Side-chain replacements in a nanobody directed at a Macrococcus DUF960 protein

The surface covered by the binder centered on one helix of the target, a DUF960 family protein from Macrococcus, and extended to a neighboring strand and a segment near the N-terminus. The binder was a nanobody, numbered here sequentially rather than by an antibody scheme. All structures and binding outcomes below were computed, and none was measured.

Target sequence: MTKMKAPERYITRGIQGNLSPHLQQILFSLVDTRDNDAEKNGQKADYLSVFHIKRKDKRHIQIKMLQEQPPYNLKYMIQSIEDFKKSKVYVVREDDIDPFYIMLLPTEY

Starting nanobody sequence: EVQLVESGGGLVRAGGSLRLSCAASLRTSDYGIILMGWFRQDPGKEREFVAAINWNNGFTSYPDSVKGRFTISKDNARNAVYLQMNNLKPEDTAVYYCAVDALSRSENTLESYWGQGTQVTVSS

Structure prediction before any mutation:
């Protein structure tokens, strides 16, 4: 058995053009936190995470993270002036021998 | 609730290297770091993302302007990140800010904390 590796992270062209690298990393980090919490409870989180991103004011962004199985709905407030052009983002885990994650727009799913 | 201490800035000639350091102090166990990174800012401009590292799995992210020249790394035991800046150019001149995104698990809030900044000046 070879050395274990962290799952690869991919983004689509739609994400690259519409979401800053910093926001991309925040979303991936939230997925990792959710997955780690699920694993601690002997569970496997949903393969699909749905993010809604909403500017609340000049300095604050709300990120809402959803999954269906098991139900998960958490809101996060971020102090950020960064711009974004899309308000809904998916992160999908592809379960394989070497699992990986893809961040994409709903129109790209 | 999170305090940041930055160091390592200074003056360097074009083509040179610098290494920035930043350590985070967490005042309570309720907060967990999920992401640390660096931003930079020229006077009169908005802060520009420079690098970030995922706290759990170590994945890094960079904009094209620094990719291949800058490397971020972390030390989880010290809650610290480092930015190795190689082949520096005059356009890299800026105040560099350490940033941390930390999650309060009891409040389900993600809060960003910023250092005071360290000046990097690259001369021709």
């Amino acid at each position: 058995m070879t050395k274990m590796k962290a799952p690869e992270r991919y983004i689509t062209r739609g994400i690259q053009g519409n979401l800053s690298p910093h926001l991309q990393q925040i979303l991936f980090s939230l997925v990792d936190t959710r997955d780690n919490d699920a694993e601690k409870n002997g569970q496997k989180a949903d393969y699909l995470s749905v993010f809604h991103i909403k500017r609340k004011d000049k300095r604050h962004i709300q990120i809402k993270m959803l999954q269906e199985q098991p139900p998960y709905n958490l809101k996060y407030m971020i102090q950020s002036i960064e711009d974004f052009k899309k308000s809904k983002v998916y992160v999908v885990r592809e379960d394989d021998i070497d699992p990986f994650y893809i961040m994409l727009l709903p129109t790209e799913y | 609730e999170v305090q940041l201490v930055e160091s390592g800035g200074g003056l360097v000639r074009a083509g040179g290297s610098l290494r920035l350091s930043c350590a985070a102090s967490l005042r309570t166990s309720d907060y967990g770091i999920i992401l640390m990174g660096w931003f930079r800012q020229d006077p009169g401009k908005e802060r520009e993302f420079v690098a970030a590292i995922n706290w759990n799995n170590g994945f890094t992210s960079y904009p094209d302007s620094v990719k291949g020249r800058f490397t971020i790394s972390k030390d989880n035991a010290r809650n610290a990140v480092y930015l190795q800046m190689n082949n520096l150019k005059p356009e890299d001149t800026a105040v560099y800010y350490c940033a941390v995104d930390a999650l309060s698990r009891s409040e389900n809030t993600l809060e960003s904390y910023w250092g005071q900044g360290t000046q990097v000046t690259v001369s021709s």

Asp101Glu lengthened a binder CDR3 residue that hydrogen-bonded to target His22 and rested against Ile26. With this replacement introduced, predicted affinity rose, and the variant became the best design so far. Glu101 only grazed target His22, Ile26 and Ile78, while the backbone of binder Phe59 gained a hydrogen bond to target Gln25. The benefit may have come from a small shift in how the binder sat, since the local contacts did not explain it.

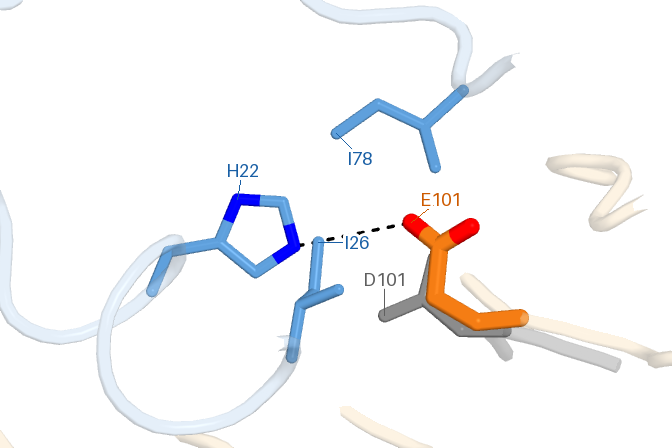
Asp101Glu near target His22, Ile26 and Ile78, with the old side chain in gray, the new one in orange and target residues in blue. These views use one predicted model apiece and draw its polar contacts as dashes; the text goes by what most predictions agree on, which may be fewer bonds.

Thr60Ala trimmed a CDR2 residue in marginal contact with target Gln25. After this replacement, the binder was predicted to bind much as before, and Thr60 was retained. Alanine made the same faint contact, and binder Ser61 lost a hydrogen bond to target Gln25. Neither that bond nor the threonine side chain appeared to contribute much.

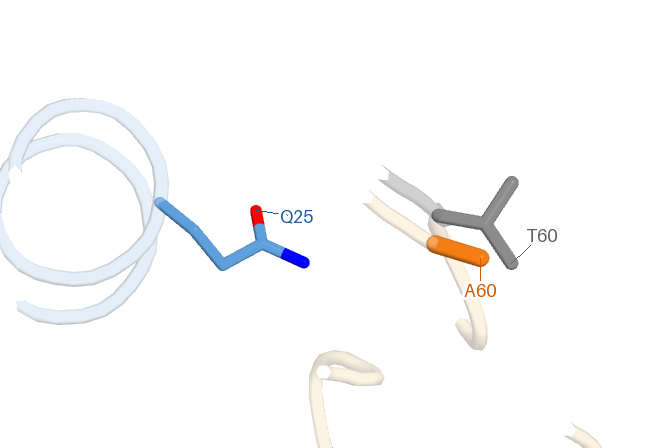
Thr60Ala beside target Gln25.

Leu103Val shortened a CDR3 side chain that lay against target Tyr76. The complex was predicted to form less readily, so leucine stayed. Valine still met Tyr76, but binder Asn57 lost its contact with target Ala6. A shorter side chain, branched closer to the backbone, may have reached the ring only at some cost to the fit elsewhere.

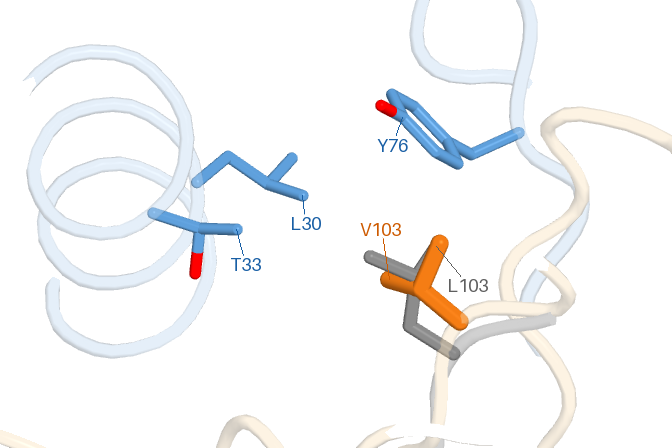
Leu103Val with target Leu30, Thr33 and Tyr76.

Leu35Phe enlarged a CDR1 residue nestled against Gln25 and Ile26 of the target helix. The prediction placed it far below the best design so far, and it was discarded. The complex could not be modelled reliably, leaving its contacts unknown. The rigid aromatic ring was plausibly too large for the space against the helix.

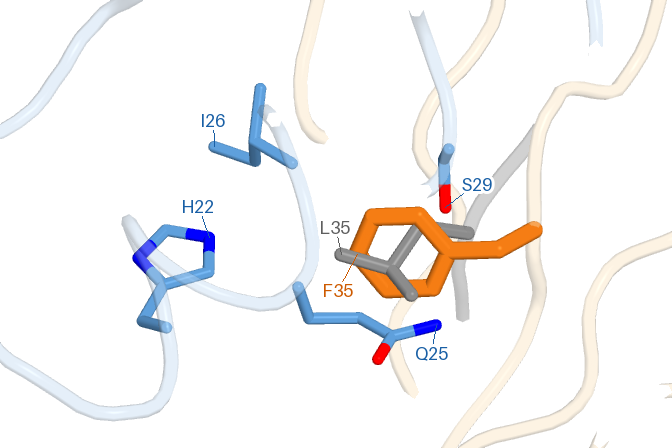
Leu35Phe with target His22, Gln25, Ile26 and Ser29.

Leu35Ile+Glu107Asp changed the same leucine, on target Gln25 and Ile26, along with a CDR3 glutamate that had no stable target contact. This variant was predicted to bind better, and both replacements were carried forward. Ile35 kept the old contacts and added target Ser29, whereas Asp107 remained unengaged. Binder Phe59 traded its packing against target Ala6 for packing against Gln25. Isoleucine may have fitted the helix better by changing shape without adding bulk, but its effect could not be separated from that of Asp107.

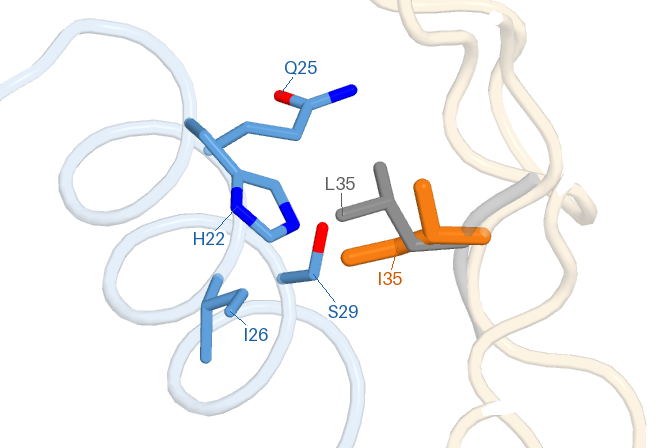
Leu35Ile with target His22, Gln25, Ile26 and Ser29.

Asn54Ser+Asn108Ser shortened two binder asparagines, the first hydrogen-bonded to target Ser29 and Asp32 and the second resting on target Leu74. With both introduced, predicted affinity fell sharply, and the pair was dropped. No dependable bound arrangement emerged. Serine at position 54 may have been too short to maintain the hydrogen bonds to the helix, although either replacement could have been responsible.

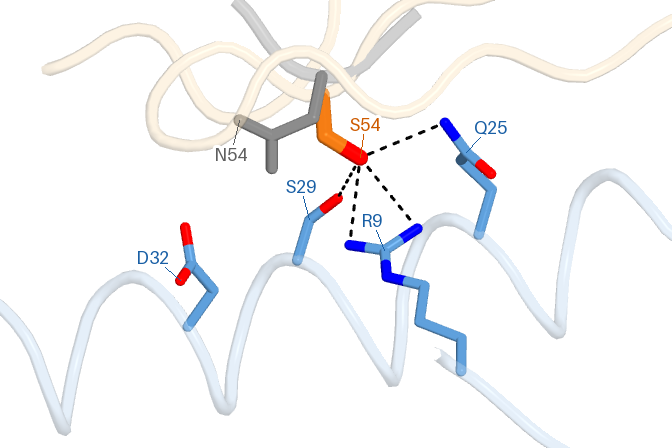
Asn54Ser with target Arg9, Gln25, Ser29 and Asp32.

Arg105Asn+Asn108His altered the CDR3 arginine that formed a salt bridge with target Asp37 and the asparagine on target Leu74. After these replacements, the binder was expected to bind about as before, and neither was kept. Asn105 had no lasting target contact, while His108 still lay on Leu74. Binder Glu46 gained a salt bridge to target Lys58, and binder Ser61 met target Pro21. Either the Asp37 bridge was worth little or the other changes offset its loss.

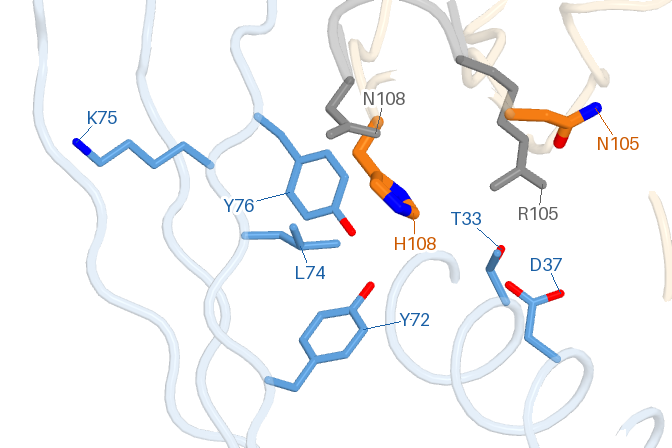
Arg105Asn+Asn108His with target Thr33, Asp37, Tyr72, Leu74, Lys75 and Tyr76.

Ser61Asn enlarged a small CDR2 residue that sat against target Gln25. The complex was predicted to form far less readily, and serine was retained. There was no trustworthy structure from which to read new contacts. One possibility was that the amide needed more room than this close approach to the helix allowed.

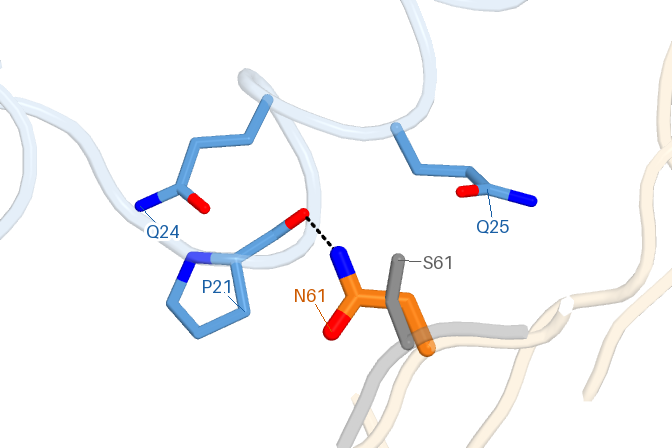
Ser61Asn with target Pro21, Gln24 and Gln25.

Leu103Met put a flexible, unbranched side chain in place of the binder leucine on target Tyr76. Its computed binding fell far below that of the best design so far, and it was set aside. Methionine still touched Tyr76, but binder Asn57, Phe59 and Arg105 lost, respectively, packing with target Ala6, packing with Gln25 and the salt bridge to Asp37. Together with the valine result, this suggested that the particular shape of leucine helped seat the wider interface.

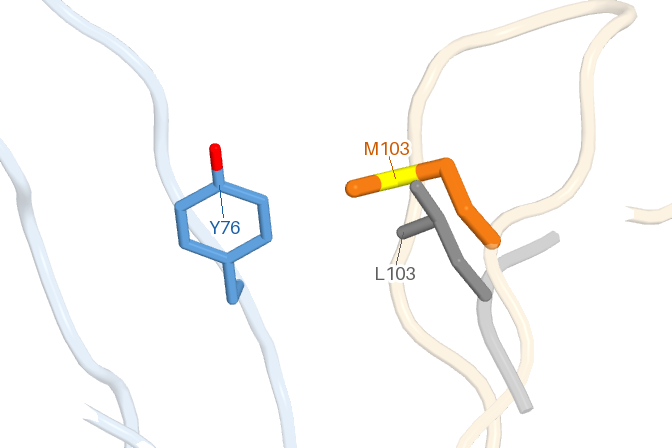
Leu103Met beside target Tyr76.

Ile33Phe placed an aromatic ring at a CDR1 position that had made no consistent contact with the target. The variant was predicted to bind far better and became the best design so far. Phe33 lay against target Ser29 and Leu30, and the backbone of binder Gly32 gained a hydrogen bond to target Thr33. Binder Glu46 formed a salt bridge with target Lys58, and binder Phe59 shifted its packing from target Gln25 back to Ala6. Binder Ile35 lost contact with target Ser29, and binder Asn54 lost its hydrogen bond to target Asp32. The ring probably covered helix surface that isoleucine had not reached, which, with the new polar contacts, apparently outweighed these losses.

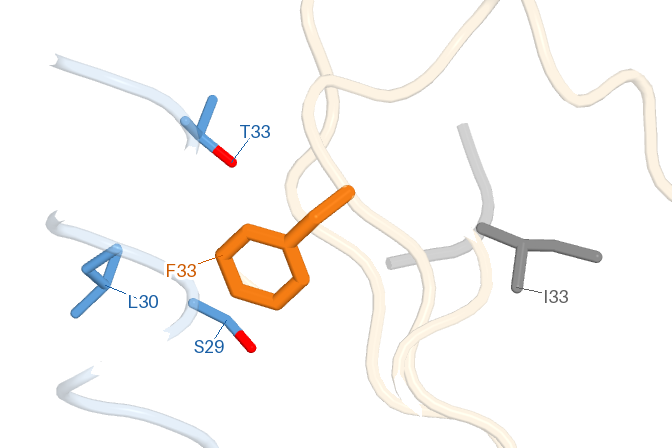
Ile33Phe with target Ser29, Leu30 and Thr33, the old binder being overlaid on the new pose.

Asn57Ser shortened a CDR2 residue that touched target Ala6 and hydrogen-bonded to Asp32. With serine introduced, predicted affinity held roughly steady, and asparagine stayed. Ser57 only brushed target Ala6, Arg9 and Asp32, while binder Phe59 and Leu110 lost their packing with target Ala6 and Tyr76, respectively. These contacts therefore seemed to add little.

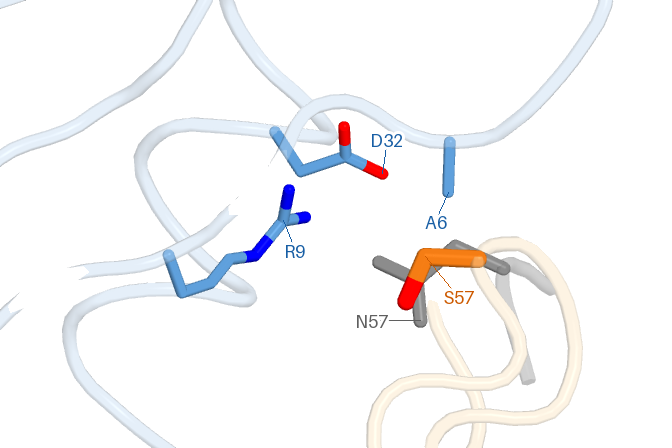
Asn57Ser with target Ala6, Arg9 and Asp32.

Leu110Phe enlarged a CDR3 residue lying on Tyr76 and Ile78 of the target strand. After this replacement, modelled binding was about the same, and it was not adopted. The ring kept target Ile78 and contacted Ile26 in place of Tyr76, apparently exchanging one hydrophobic contact for another of similar value.

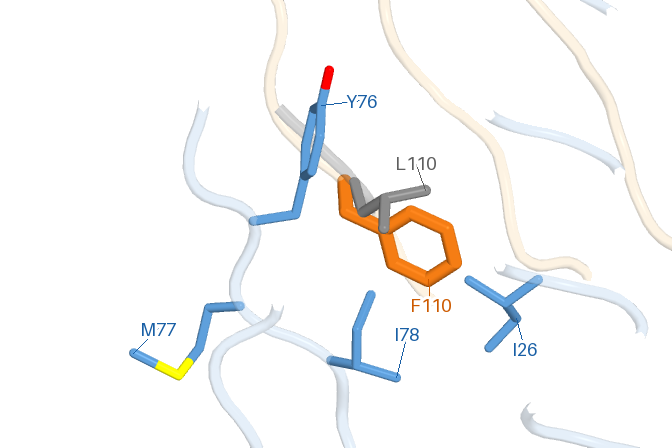
Leu110Phe with target Ile26, Tyr76, Met77 and Ile78.

Ile53Val slightly reduced a CDR2 side chain that only skimmed target Gln25. The complex was predicted to form about as readily, and isoleucine was kept. Valine made the same glancing contact, consistent with a position that supplied little of the binding surface.

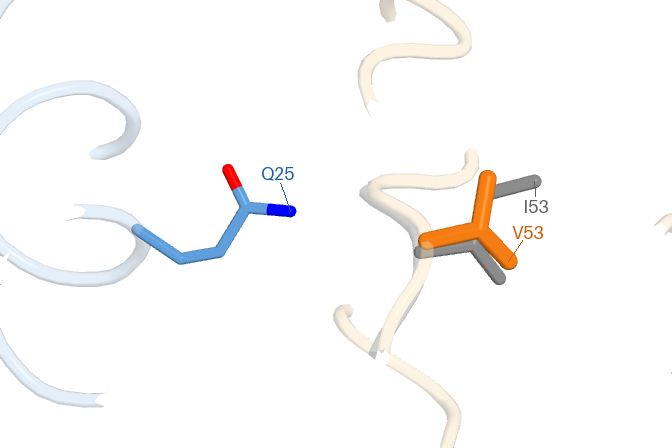
Ile53Val beside target Gln25.

Asn108Gln extended a CDR3 amide that by this stage made only slight contact with target Leu74 and Tyr76. The prediction placed it level with the best design so far, which remained unchanged. Glutamine merely grazed Tyr76, so the added length apparently found no useful partner.

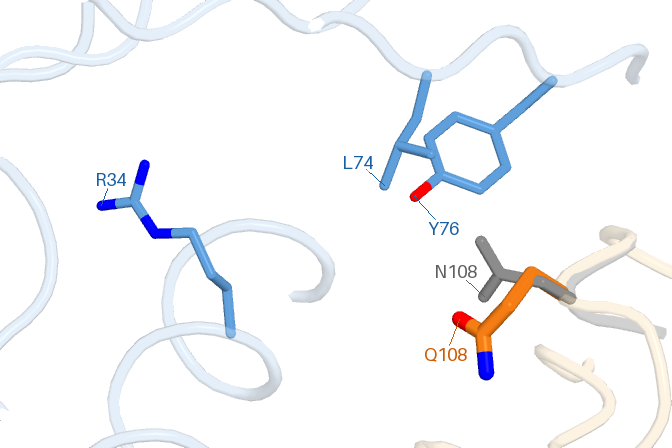
Asn108Gln with target Arg34, Leu74 and Tyr76.

Phe59His changed a CDR2 residue whose ring lay against target Ala6 and Arg9 and whose backbone hydrogen-bonded to Gln25. The variant was predicted to bind about equally well and was not carried forward. Histidine preserved the Arg9 contact and the backbone bond, gave up Ala6, and hydrogen-bonded to the backbone of target Pro7. The new polar contact may have compensated for the lost packing.

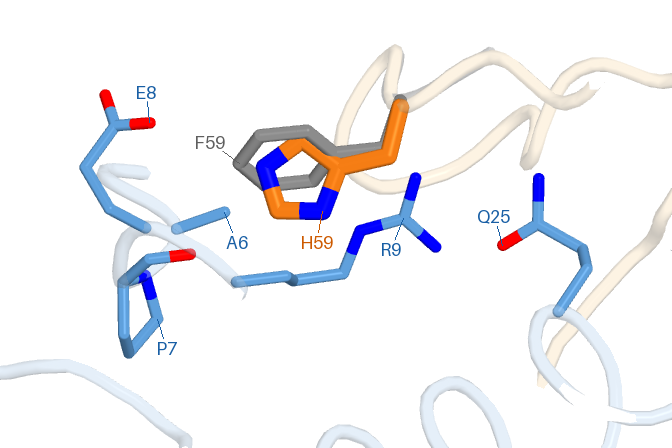
Phe59His with target Ala6, Pro7, Glu8, Arg9 and Gln25.

Asn54Asp added a negative charge to the CDR2 residue hydrogen-bonded to target Ser29. With aspartate introduced, computed affinity hardly moved, and asparagine was retained. Asp54 kept the hydrogen bond, and binder Ser61 gained packing against target Gln25. The similar length of aspartate and its ability to accept a hydrogen bond probably allowed it to fill the same role.

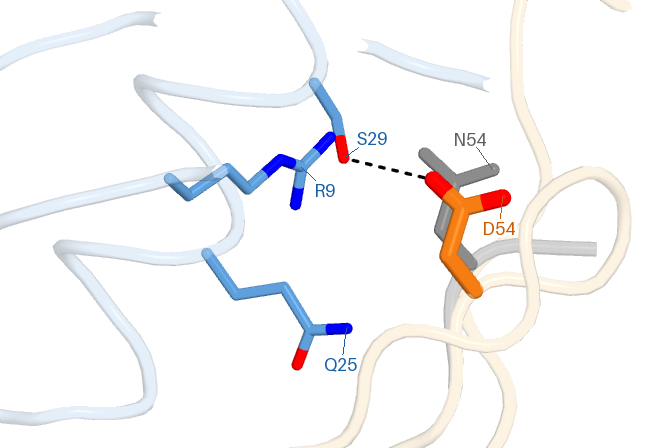
Asn54Asp with target Arg9, Gln25 and Ser29.

Gly32Asp+Ser112Thr replaced the CDR1 glycine whose backbone hydrogen-bonded to target Thr33 and a CDR3 serine in faint contact with target Gln79. After both replacements, the binder was predicted to bind much as before, and neither was kept. Thr112 settled against Gln79. The new aspartate touched target Thr33 without the backbone bond and lay near the like-charged target Asp37. Binder Arg105 lost its bridge to Asp37, and binder Leu110 lost its packing with target Tyr76. Added packing may have balanced the repulsion and lost contacts, though the individual effects were unresolved.

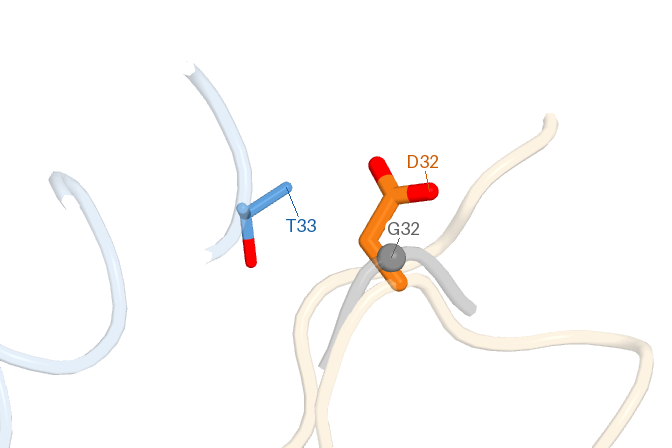
Gly32Asp beside target Thr33.

The best design overall carried Ile33Phe+Leu35Ile+Asp101Glu+Glu107Asp. It was predicted to bind far better than the starting nanobody, and its interface was modelled with confidence.

Final nanobody sequence: EVQLVESGGGLVRAGGSLRLSCAASLRTSDYGFIIMGWFRQDPGKEREFVAAINWNNGFTSYPDSVKGRFTISKDNARNAVYLQMNNLKPEDTAVYYCAVEALSRSDNTLESYWGQGTQVTVSS

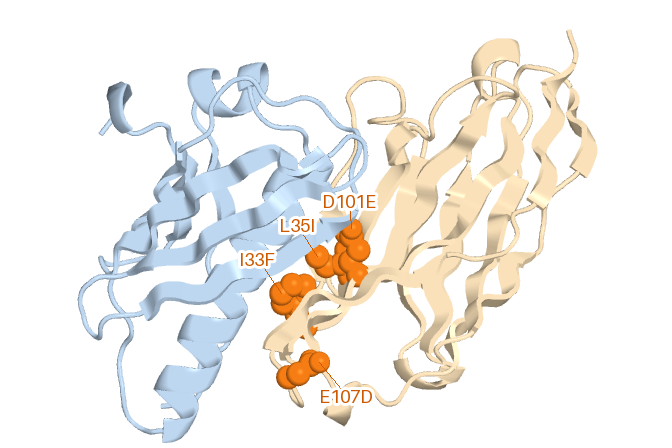
The final complex, with the target in pale blue, the binder in pale orange and side chains that differ from the start as orange spheres.

Taken together, the predictions favored closely fitted hydrophobic side chains along the target helix. Phenylalanine at binder position 33 covered target Ser29 and Leu30 and gave the largest predicted gain. Isoleucine at 35, introduced only alongside Asp107, covered target Gln25 and Ile26. Glutamate was preferred to aspartate at binder position 101 and hydrogen-bonded to target His22 in the final model. Framework Phe39 and Phe49 also lay against that histidine, and framework Glu46 paired with target Lys58 and Arg59, but these three binder residues were never varied.

Around this core, the predictions favored leucine at binder position 103 against target Tyr76, a small serine at 61, and probably a hydrogen-bonding side chain of asparagine or aspartate length at 54, facing target Ser29. Binder positions 53, 57, 59, 60, 108 and 110 tolerated the single replacements tried, without predicted gain. The changes to avoid, by these predictions, were added bulk close to the helix in the form of Phe35 or Asn61, valine or methionine at 103, and the joint shortening of Asn54 and Asn108 to serine.